Side-chain replacements in an antibody Fv against a molybdopterin synthase sulfur carrier subunit

The target was the molybdopterin synthase sulfur carrier subunit from Eubacteriales, possibly a single domain of it.

Target sequence: MSGGGCMVTVKIFGVARLRAGTGTFRCDENEVKNIDGLLNRIPNTTRKEAKDLVVLVNGNPAGRHRSLKDGDEVALLAPAGGG

Starting Fv: VH: QVQLQQSGAELVKPGASVKLSCKASGYTDDYNEIYWVKQRPGQGLEWIGEIDLDDGDTNFNEKFKSKATLTVDKSSSTAYMQLSSLTSEDSAVYYCTRADDGGYWGQGTLVTVSA VL: DIQMTQSPASLSVSVGETVTITCRASENIYNSLAWYQQKQGKSPQLLVYAASNLADGVPSRFSGSGSGTQYSLKINSLQSEDFGSYYCQHRTNDSLTFGGGTKLEIK

Predicted complex (target, then binder):
């Protein structure tokens, strides 16, 4: 429907940011319908590494199947204390 | 387009095992999970479990954890579900699906457990 | 565990009527809800994802709405091909739950 206007902003913190080589990126909500799809787009990150991240959507904890909408902000954090 | 092709109908005896297959074609790397769903005649849909085609991770409905075993052959993009210790309650149509990337469902495999 | 309560279990309706099916979650599911249609003898097909987005090829007489714990599927001006069963669905990292289903029959 809308062309190129539906965007999700992703911020990456901690060691996950160092691995990815960037602290932020954006995804088109029309191509990435939930967190699980977003995890496949993290730079320089394997799927197994991505699935281990702690996810917040607009400041609230979220699982991999949480739906995304235009303007959502996603924070990806390395798990605390774990290796 | 993604398509999920399931193996053919099975007629099996109580106590046996059966292995069902679900071959994905037109696959993309954006969404990796295959979900298995049971439907008894005239009944609703019941989630059995899921498997990640890329890393092989599984997750199960507790009800099915001792009944179903999920495996994947990544090179052929084929997921498998083995059902063990079959009883008449296992007679159902079994679907595989990739709901996260547009709701693609296999055609279903009928399993009939009959003495 | 999140429970999904779908109602009604069945409806007898005529072509041209408007139908509303509801699904209630035991806690906030943040619009992570899908609706499926299953015609007799066929695989389920996705109608709505993320509570309100129509899947490709779904007629505009279908619409999804809701937020928090309350969600609805509406079918305006029912057509003969719309009879069948309807299911809501929600999933978490650890589980996937279908509603109990709604059987939509010709009156």
């Amino acid at each position: 429907m809308s062309g190129g206007g539906c965007m999700v902003t992703v911020k990456i913190f901690g060691v996950a940011r160092l691995r990815a080589g960037t602290g932020t990126f954006r995804c088109d909500e029309n191509e990435v319908k939930n967190i699980d799809g977003l995890l496949n787009r993290i730079p320089n990150t394997t799927r197994k590494e991505a699935k281990d991240l702690v996810v917040l959507v607009n400041g609230n904890p979220a699982g991999r199947h949480r739906s995304l909408k235009d303007g959502d902000e996603v924070a990806l954090l390395a798990p605390a204390g774990g290796g | 387009q993604v398509q999920l092709q399931q193996s053919g109908a099975e007629l099996v005896k109580p106590g046996a095992s059966v292995k069902l297959s679900c071959k994905a074609s037109g696959y993309t790397d954006d969404y990796n999970e295959i979900y298995w769903v049971k439907q008894r005649p005239g009944q609703g849909l019941e989630w059995i479990g899921e498997i990640d085609l890329d890393d092989g991770d599984t997750n199960f409905n507790e009800k099915f954890k001792s009944k179903a075993t999920l495996t994947v052959d990544k090179s052929s993009s084929t997921a498998y579900m083995q059902l063990s210790s079959l009883t008449s309650e296992d007679s159902a149509v079994y679907y595989c699906t990739r709901a996260d990337d547009g709701g693609y469902w296999g055609q279903g495999t009928l399993v009939t457990v009959s003495a | 565990d999140i429970q999904m309560t779908q109602s009604p279990a069945s409806l007898s309706v005529s072509v041209g009527e408007t139908v509303t099916i509801t699904c209630r979650a035991s806690e906030n599911i943040y619009n992570s809800l899908a609706w499926y249609q299953q015609k007799q003898g066929k695989s389920p097909q996705l109608l709505v994802y993320a509570a309100s987005n129509l899947a490709d090829g779904v007629p505009s007489r279908f619409s999804g709405s809701g937020s928090g714990t309350q969600y609805s599927l509406k079918i305006n001006s029912l057509q003969s091909e719309d009879f069948g069963s309807y299911y809501c669905q929600h999933r978490t990292n650890d589980s996937l739950t279908f509603g109990g289903g709604t059987k939509l029959e010709i009156k």

All structures and binding outcomes here were predicted by computation, and none was measured.

The first mutant, H:D54→G + L:Y30→K, decreased predicted affinity. (H: and L: mark the binder's heavy and light chains, each numbered sequentially; unprefixed residues are the target's.) H:D54 in CDR-H2 had only grazed R47, while L:Y30 in CDR-L1 had rested against R66. The mutant could not be placed reliably, but a lysine beside that arginine may have traded ring packing for charge repulsion.

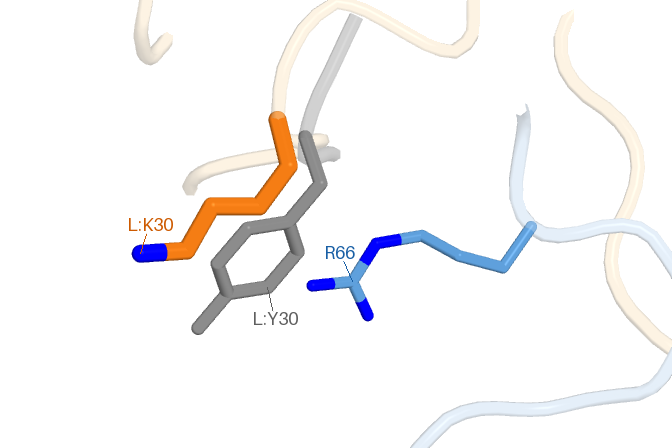
L:Y30→K near target R66, overlaid on the earlier pose, with the old side chain gray, the new one orange and target residues blue. Dashes in these pictures mark polar contacts in a single prediction; the text goes by what most predictions agree on, which may be fewer bonds.

With H:D55→E + L:Y30→S, predicted affinity fell below that of the starting design. H:D55 in CDR-H2 had formed a salt bridge with K51, and no dependable pose showed whether the longer glutamate kept it. Serine also offered far less surface to R66 than tyrosine had, so either replacement could have been responsible.

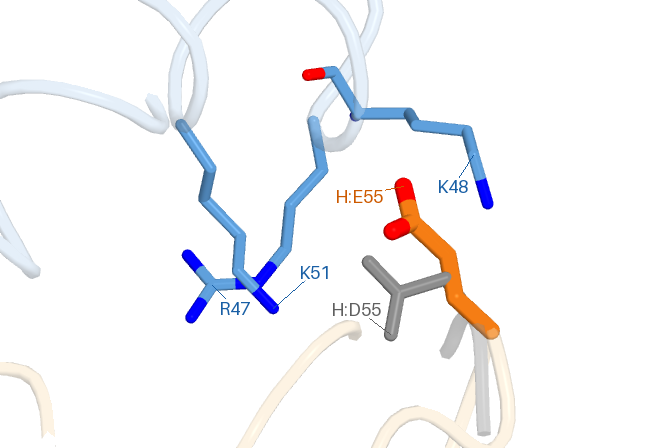
H:D55→E with target R47, K48 and K51, overlaid on the earlier pose.

H:Y31→R + L:N53→Q lowered predicted affinity. H:Y31 in CDR-H1 had hydrogen-bonded to the K33 backbone and lain against G37, whereas L:N53 in CDR-L2 had hardly reached E29. The new pose was uncertain, though a flexible cation plausibly suited the surroundings of K33 less well than a flat ring.

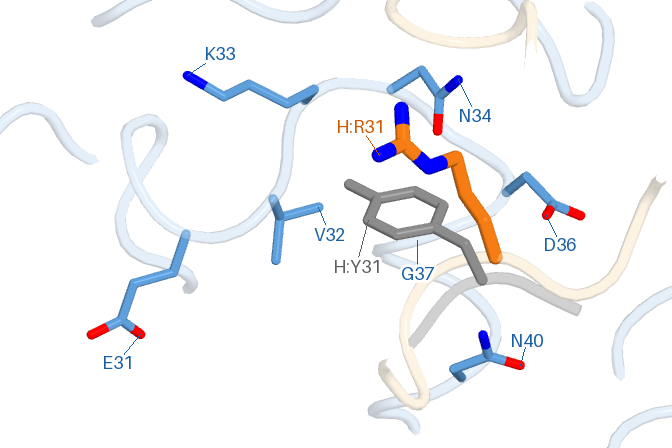
H:Y31→R beside target K33, G37 and their neighbors.

Predicted affinity decreased for H:D29→Q + H:D57→T. H:D29 in CDR-H1 had bonded to N40 through its backbone, which glutamine could in principle also do. H:D57 in CDR-H2 had paired with K51, and threonine cannot form that salt bridge. This made it the likelier cause, although the complex was too uncertain to confirm it.

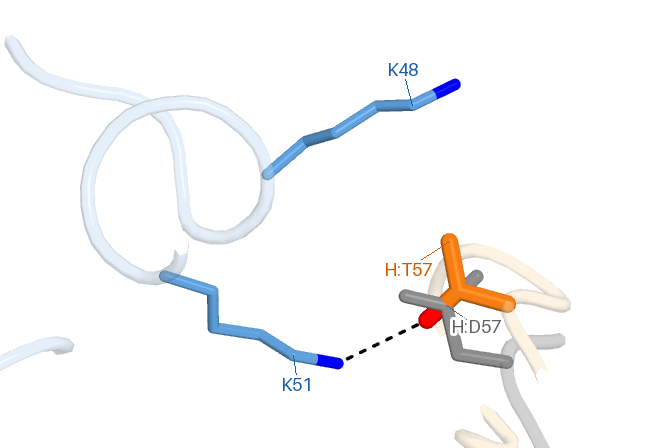
H:D57→T near target K48 and K51.

The single replacement L:R91→K reduced predicted affinity. This CDR-L3 arginine had both packed against H65 and hydrogen-bonded to it. Lysine keeps the charge but lacks the flat guanidinium group, which may have mattered in this version of the interface. No trustworthy pose emerged.

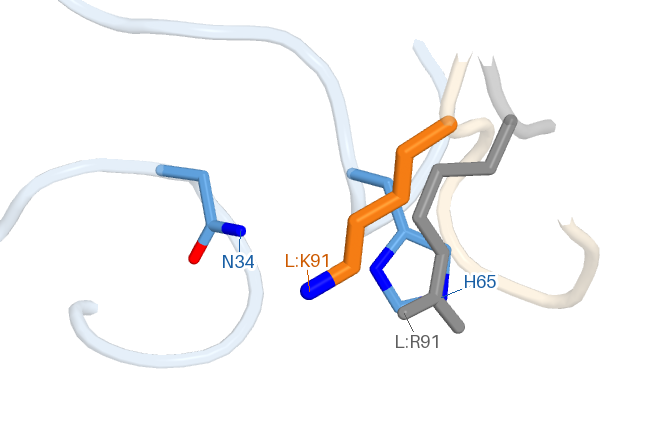
L:R91→K with target N34 and H65, overlaid on the earlier pose.

H:Y31→R + L:S32→F brought a decrease in predicted affinity and no well-defined complex. L:S32 in CDR-L1 had sat against R66 and S67, hydrogen-bonding to both the backbone and side chain of S67. Phenylalanine has no hydroxyl and might have crowded that loop, but the accompanying loss of the H:Y31 ring prevented a separate verdict.

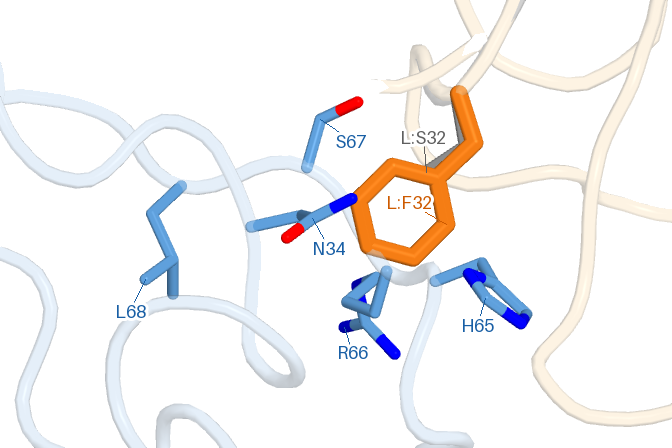
L:S32→F beside target H65, R66, S67 and L68, overlaid on the earlier pose.

For L:S32→A + L:A50→W, predicted affinity went down. Alanine removed the hydroxyl available to S67, and tryptophan added considerable bulk at a CDR-L2 position that had only brushed the same residue. Lost hydrogen bonding and crowding were both plausible, with no reliable pose to distinguish them. The starting design remained the current lead.

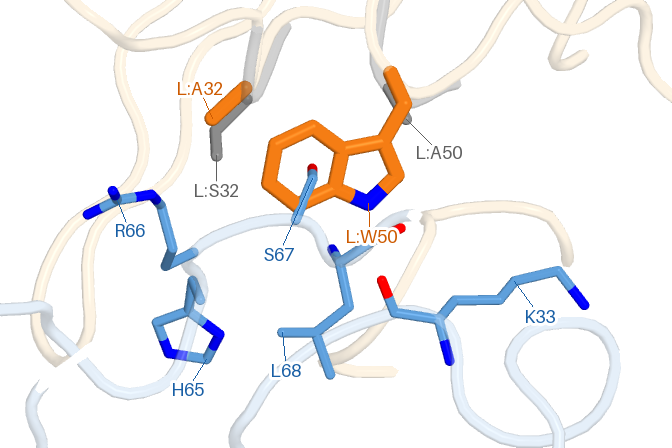
L:S32→A + L:A50→W around target R66 and S67, overlaid on the earlier pose.

H:E33→Y increased predicted affinity and became the current lead. The CDR-H1 glutamate had made a salt bridge with R64, but it also sat close to the negative D36. Tyrosine packed against D36, R64 and H65 and hydrogen-bonded to K51 and R64. A neutral ring with a polar tip apparently suited this mixed-charge spot, relieving repulsion while filling space. Nearby, H:E50 gained packing and a hydrogen bond with H65, while L:R91 lost its hydrogen bond to that histidine.

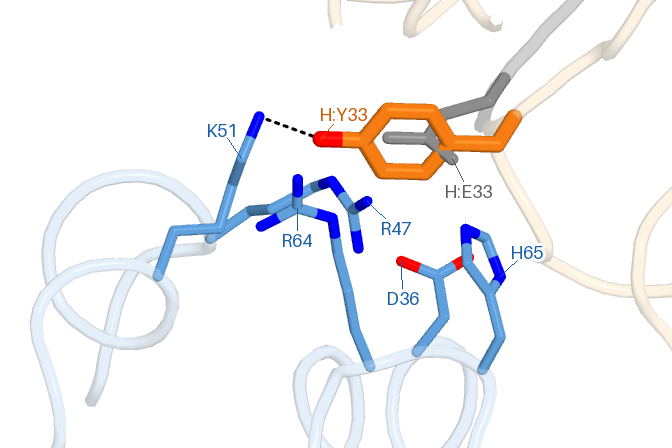
H:E33→Y among target D36, R47, K51, R64 and H65.

Against this lead, H:D30→W + H:D55→W decreased predicted affinity. H:D30 in CDR-H1 had made a backbone hydrogen bond with N40, and H:D55 had paired with K51. The pose was unresolved, but swapping two small acids for bulky rings probably matched the target's basic helical surface poorly.

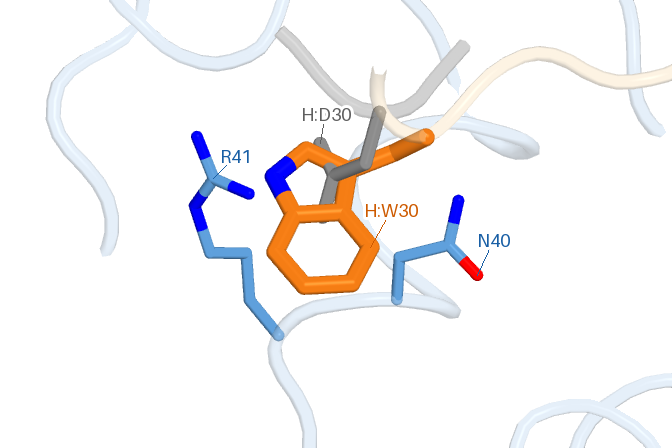
H:D30→W near target N40 and R41.

Predicted affinity dropped sharply with H:N32→D + H:A99→L. H:N32 in CDR-H1 had bonded to N40, packed against R47 and made a backbone hydrogen bond with D36. H:A99 in CDR-H3 had lain against H65, its backbone bonded to N34. Aspartate may have been repelled by D36, and leucine may have been too large beside H65, though no credible pose was available to check either idea.

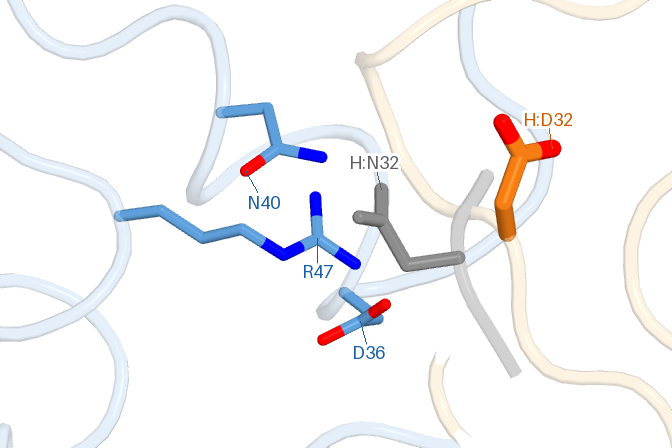
H:N32→D with target D36, N40 and R47.

H:Y33→Q + H:D55→E caused a large decrease in predicted affinity and left the placement uncertain. Glutamine can hydrogen-bond, but it cannot reproduce the broad face that tyrosine had presented to D36, R64 and H65. That loss was a reasonable suspect, although lengthening H:D55 could also have disturbed the K51 salt bridge.

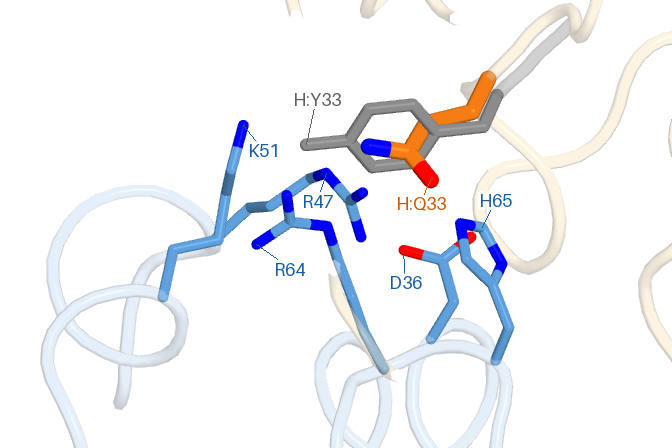
H:Y33→Q among target D36, K51, R64 and H65, overlaid on the earlier pose.

L:Y30→W + L:T92→G raised predicted affinity, and both replacements entered the current lead. Tyrosine had packed against N60 and R66, whereas tryptophan lay on N60 and P61, and proline is a common partner for aromatic rings. At position 92 in CDR-L3, the backbone-to-backbone hydrogen bond moved from G63 to H65, and L:R91 also bonded to the H65 backbone. The larger ring and the more flexible glycine may both have helped seat the light chain on this loop.

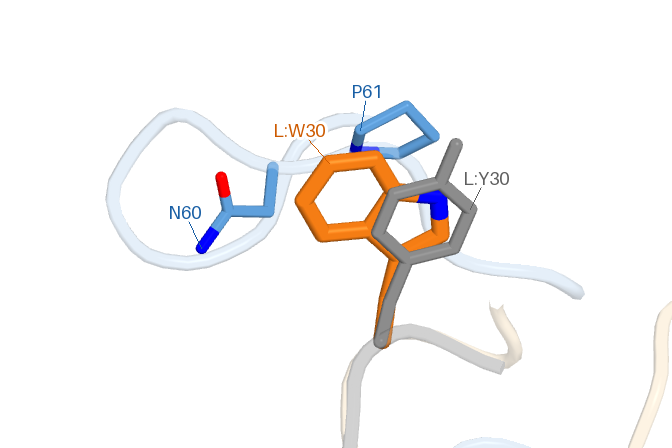
L:Y30→W against target N60 and P61, with the old binder overlaid on the new pose.

H:D30→N left predicted affinity essentially unchanged and was not kept. In the current lead, the aspartate formed a salt bridge with R41 but also pressed against the like-charged E31. Asparagine hydrogen-bonded to R41 and to the E31 backbone instead, so giving up one attraction and one repulsion seemed to balance out.

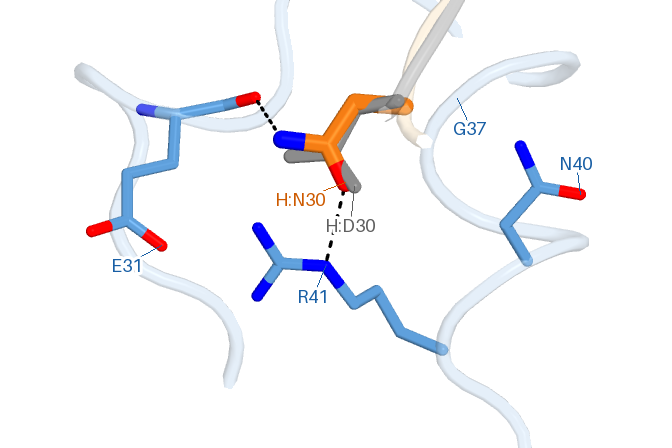
H:D30→N with target E31, G37, N40 and R41.

An increase in predicted affinity followed H:Y31→W + L:N31→D, which became the current lead. Tyrosine had packed against K33, but tryptophan only skimmed D36, N40 and R47. Position 31 in CDR-L1 made marginal contact with R66 before and after. Elsewhere, L:S32 gained packing on R66 and framework L:Y49 on K69, while H:N32 lost its hydrogen bonds to N40 and R47. Aspartate may have complemented the positive R66, but the contacts did not clearly explain the gain.

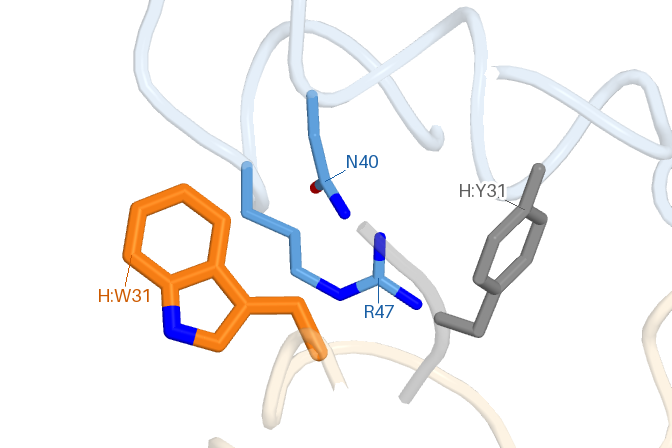
H:Y31→W near target N40 and R47, with the old binder overlaid on the new pose.

With L:R91→G + L:G92→N, predicted affinity decreased steeply. The arginine's packing and hydrogen bond with H65 disappeared, leaving glycine with a backbone bond to R66. The backbone bond at position 92 shifted from H65 back to G63. Despite some new contacts, including H:Y35 against H65, loosening the hold of CDR-L3 on that histidine probably contributed to the loss.

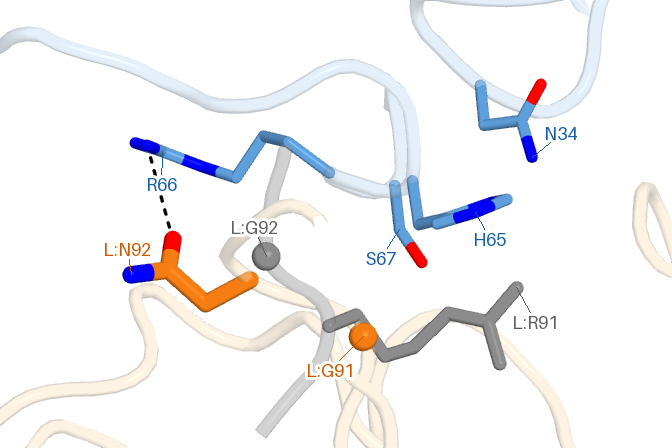
L:R91→G + L:G92→N beside target N34, H65, R66 and S67.

L:R91→K + L:D94→R increased predicted affinity and was carried forward. Lysine kept the packing against H65 without the hydrogen bond to its backbone. In CDR-L3, L:D94 had scarcely met R64, and the new arginine sat close to that like charge, which did not explain an improvement. The heavy chain's contacts shifted too: H:N32 regained its bonds to N40 and R47, and H:D57 paired with R64, while CDR-H3 lost backbone bonds to N34. Since L:R91→K alone had lowered predicted affinity in the starting design, its effect may have depended on its partner or on the intervening replacements.

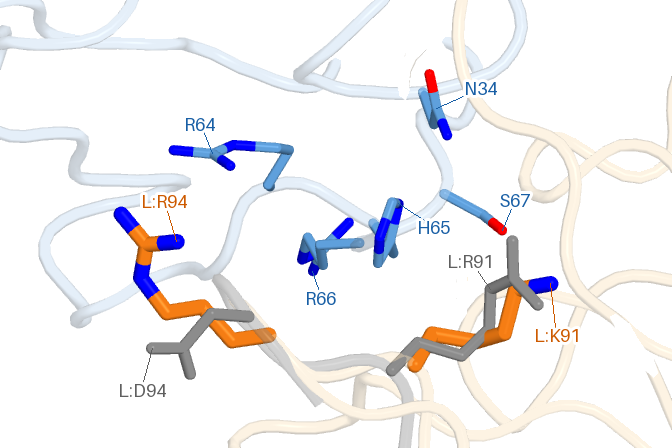
L:R91→K + L:D94→R near target N34, R64, H65, R66 and S67.

That mutant was the best overall, with a confidently modelled interface and far higher predicted affinity than the starting design. It carried H:Y31→W + H:E33→Y + L:Y30→W + L:N31→D + L:R91→K + L:T92→G + L:D94→R.

Final Fv: VH: QVQLQQSGAELVKPGASVKLSCKASGYTDDWNYIYWVKQRPGQGLEWIGEIDLDDGDTNFNEKFKSKATLTVDKSSSTAYMQLSSLTSEDSAVYYCTRADDGGYWGQGTLVTVSA VL: DIQMTQSPASLSVSVGETVTITCRASENIWDSLAWYQQKQGKSPQLLVYAASNLADGVPSRFSGSGSGTQYSLKINSLQSEDFGSYYCQHKGNRSLTFGGGTKLEIK

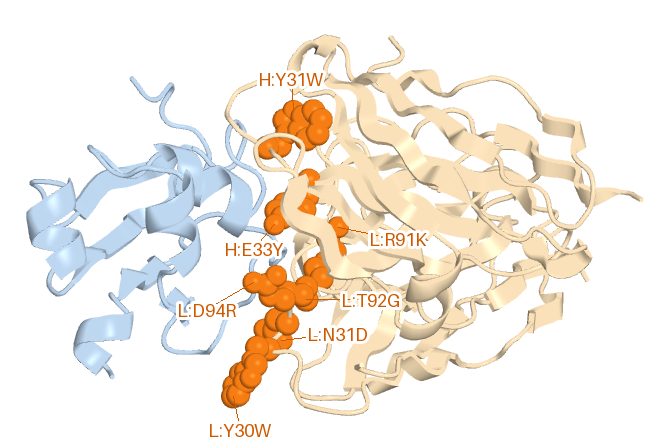
The whole final complex, with the target pale blue, the binder pale orange and side chains that differ from the start as orange spheres.

Taken together, the predictions favored acidic side chains facing the target's basic helical residues: H:D52, H:D55 and H:D57 around K51, with H:D52 also reaching R47. H:N32 supplied neutral hydrogen bonds to N40 and R47, and H:30, between E31 and R41, accepted either aspartate or asparagine. The clearest single lesson was tyrosine at H:33, where D36, K51, R64 and H65 met.

Along the N60 to S67 loop, the favored designs had an aromatic ring at L:30, serine at L:32 and glycine at L:92. They enclosed H65 with H:Y33, H:E50, a small H:A99 and a long side chain at L:91, arginine or lysine depending on context. They also kept an aromatic residue at H:31, although its direct contact ended up slight.

The predictions disfavored acids close to D36, removal of the acids around K51, added bulk at L:32, L:50 or H:99, and stripping the side chain from L:91. Most of these warnings came from paired replacements, so they were less certain for any one position.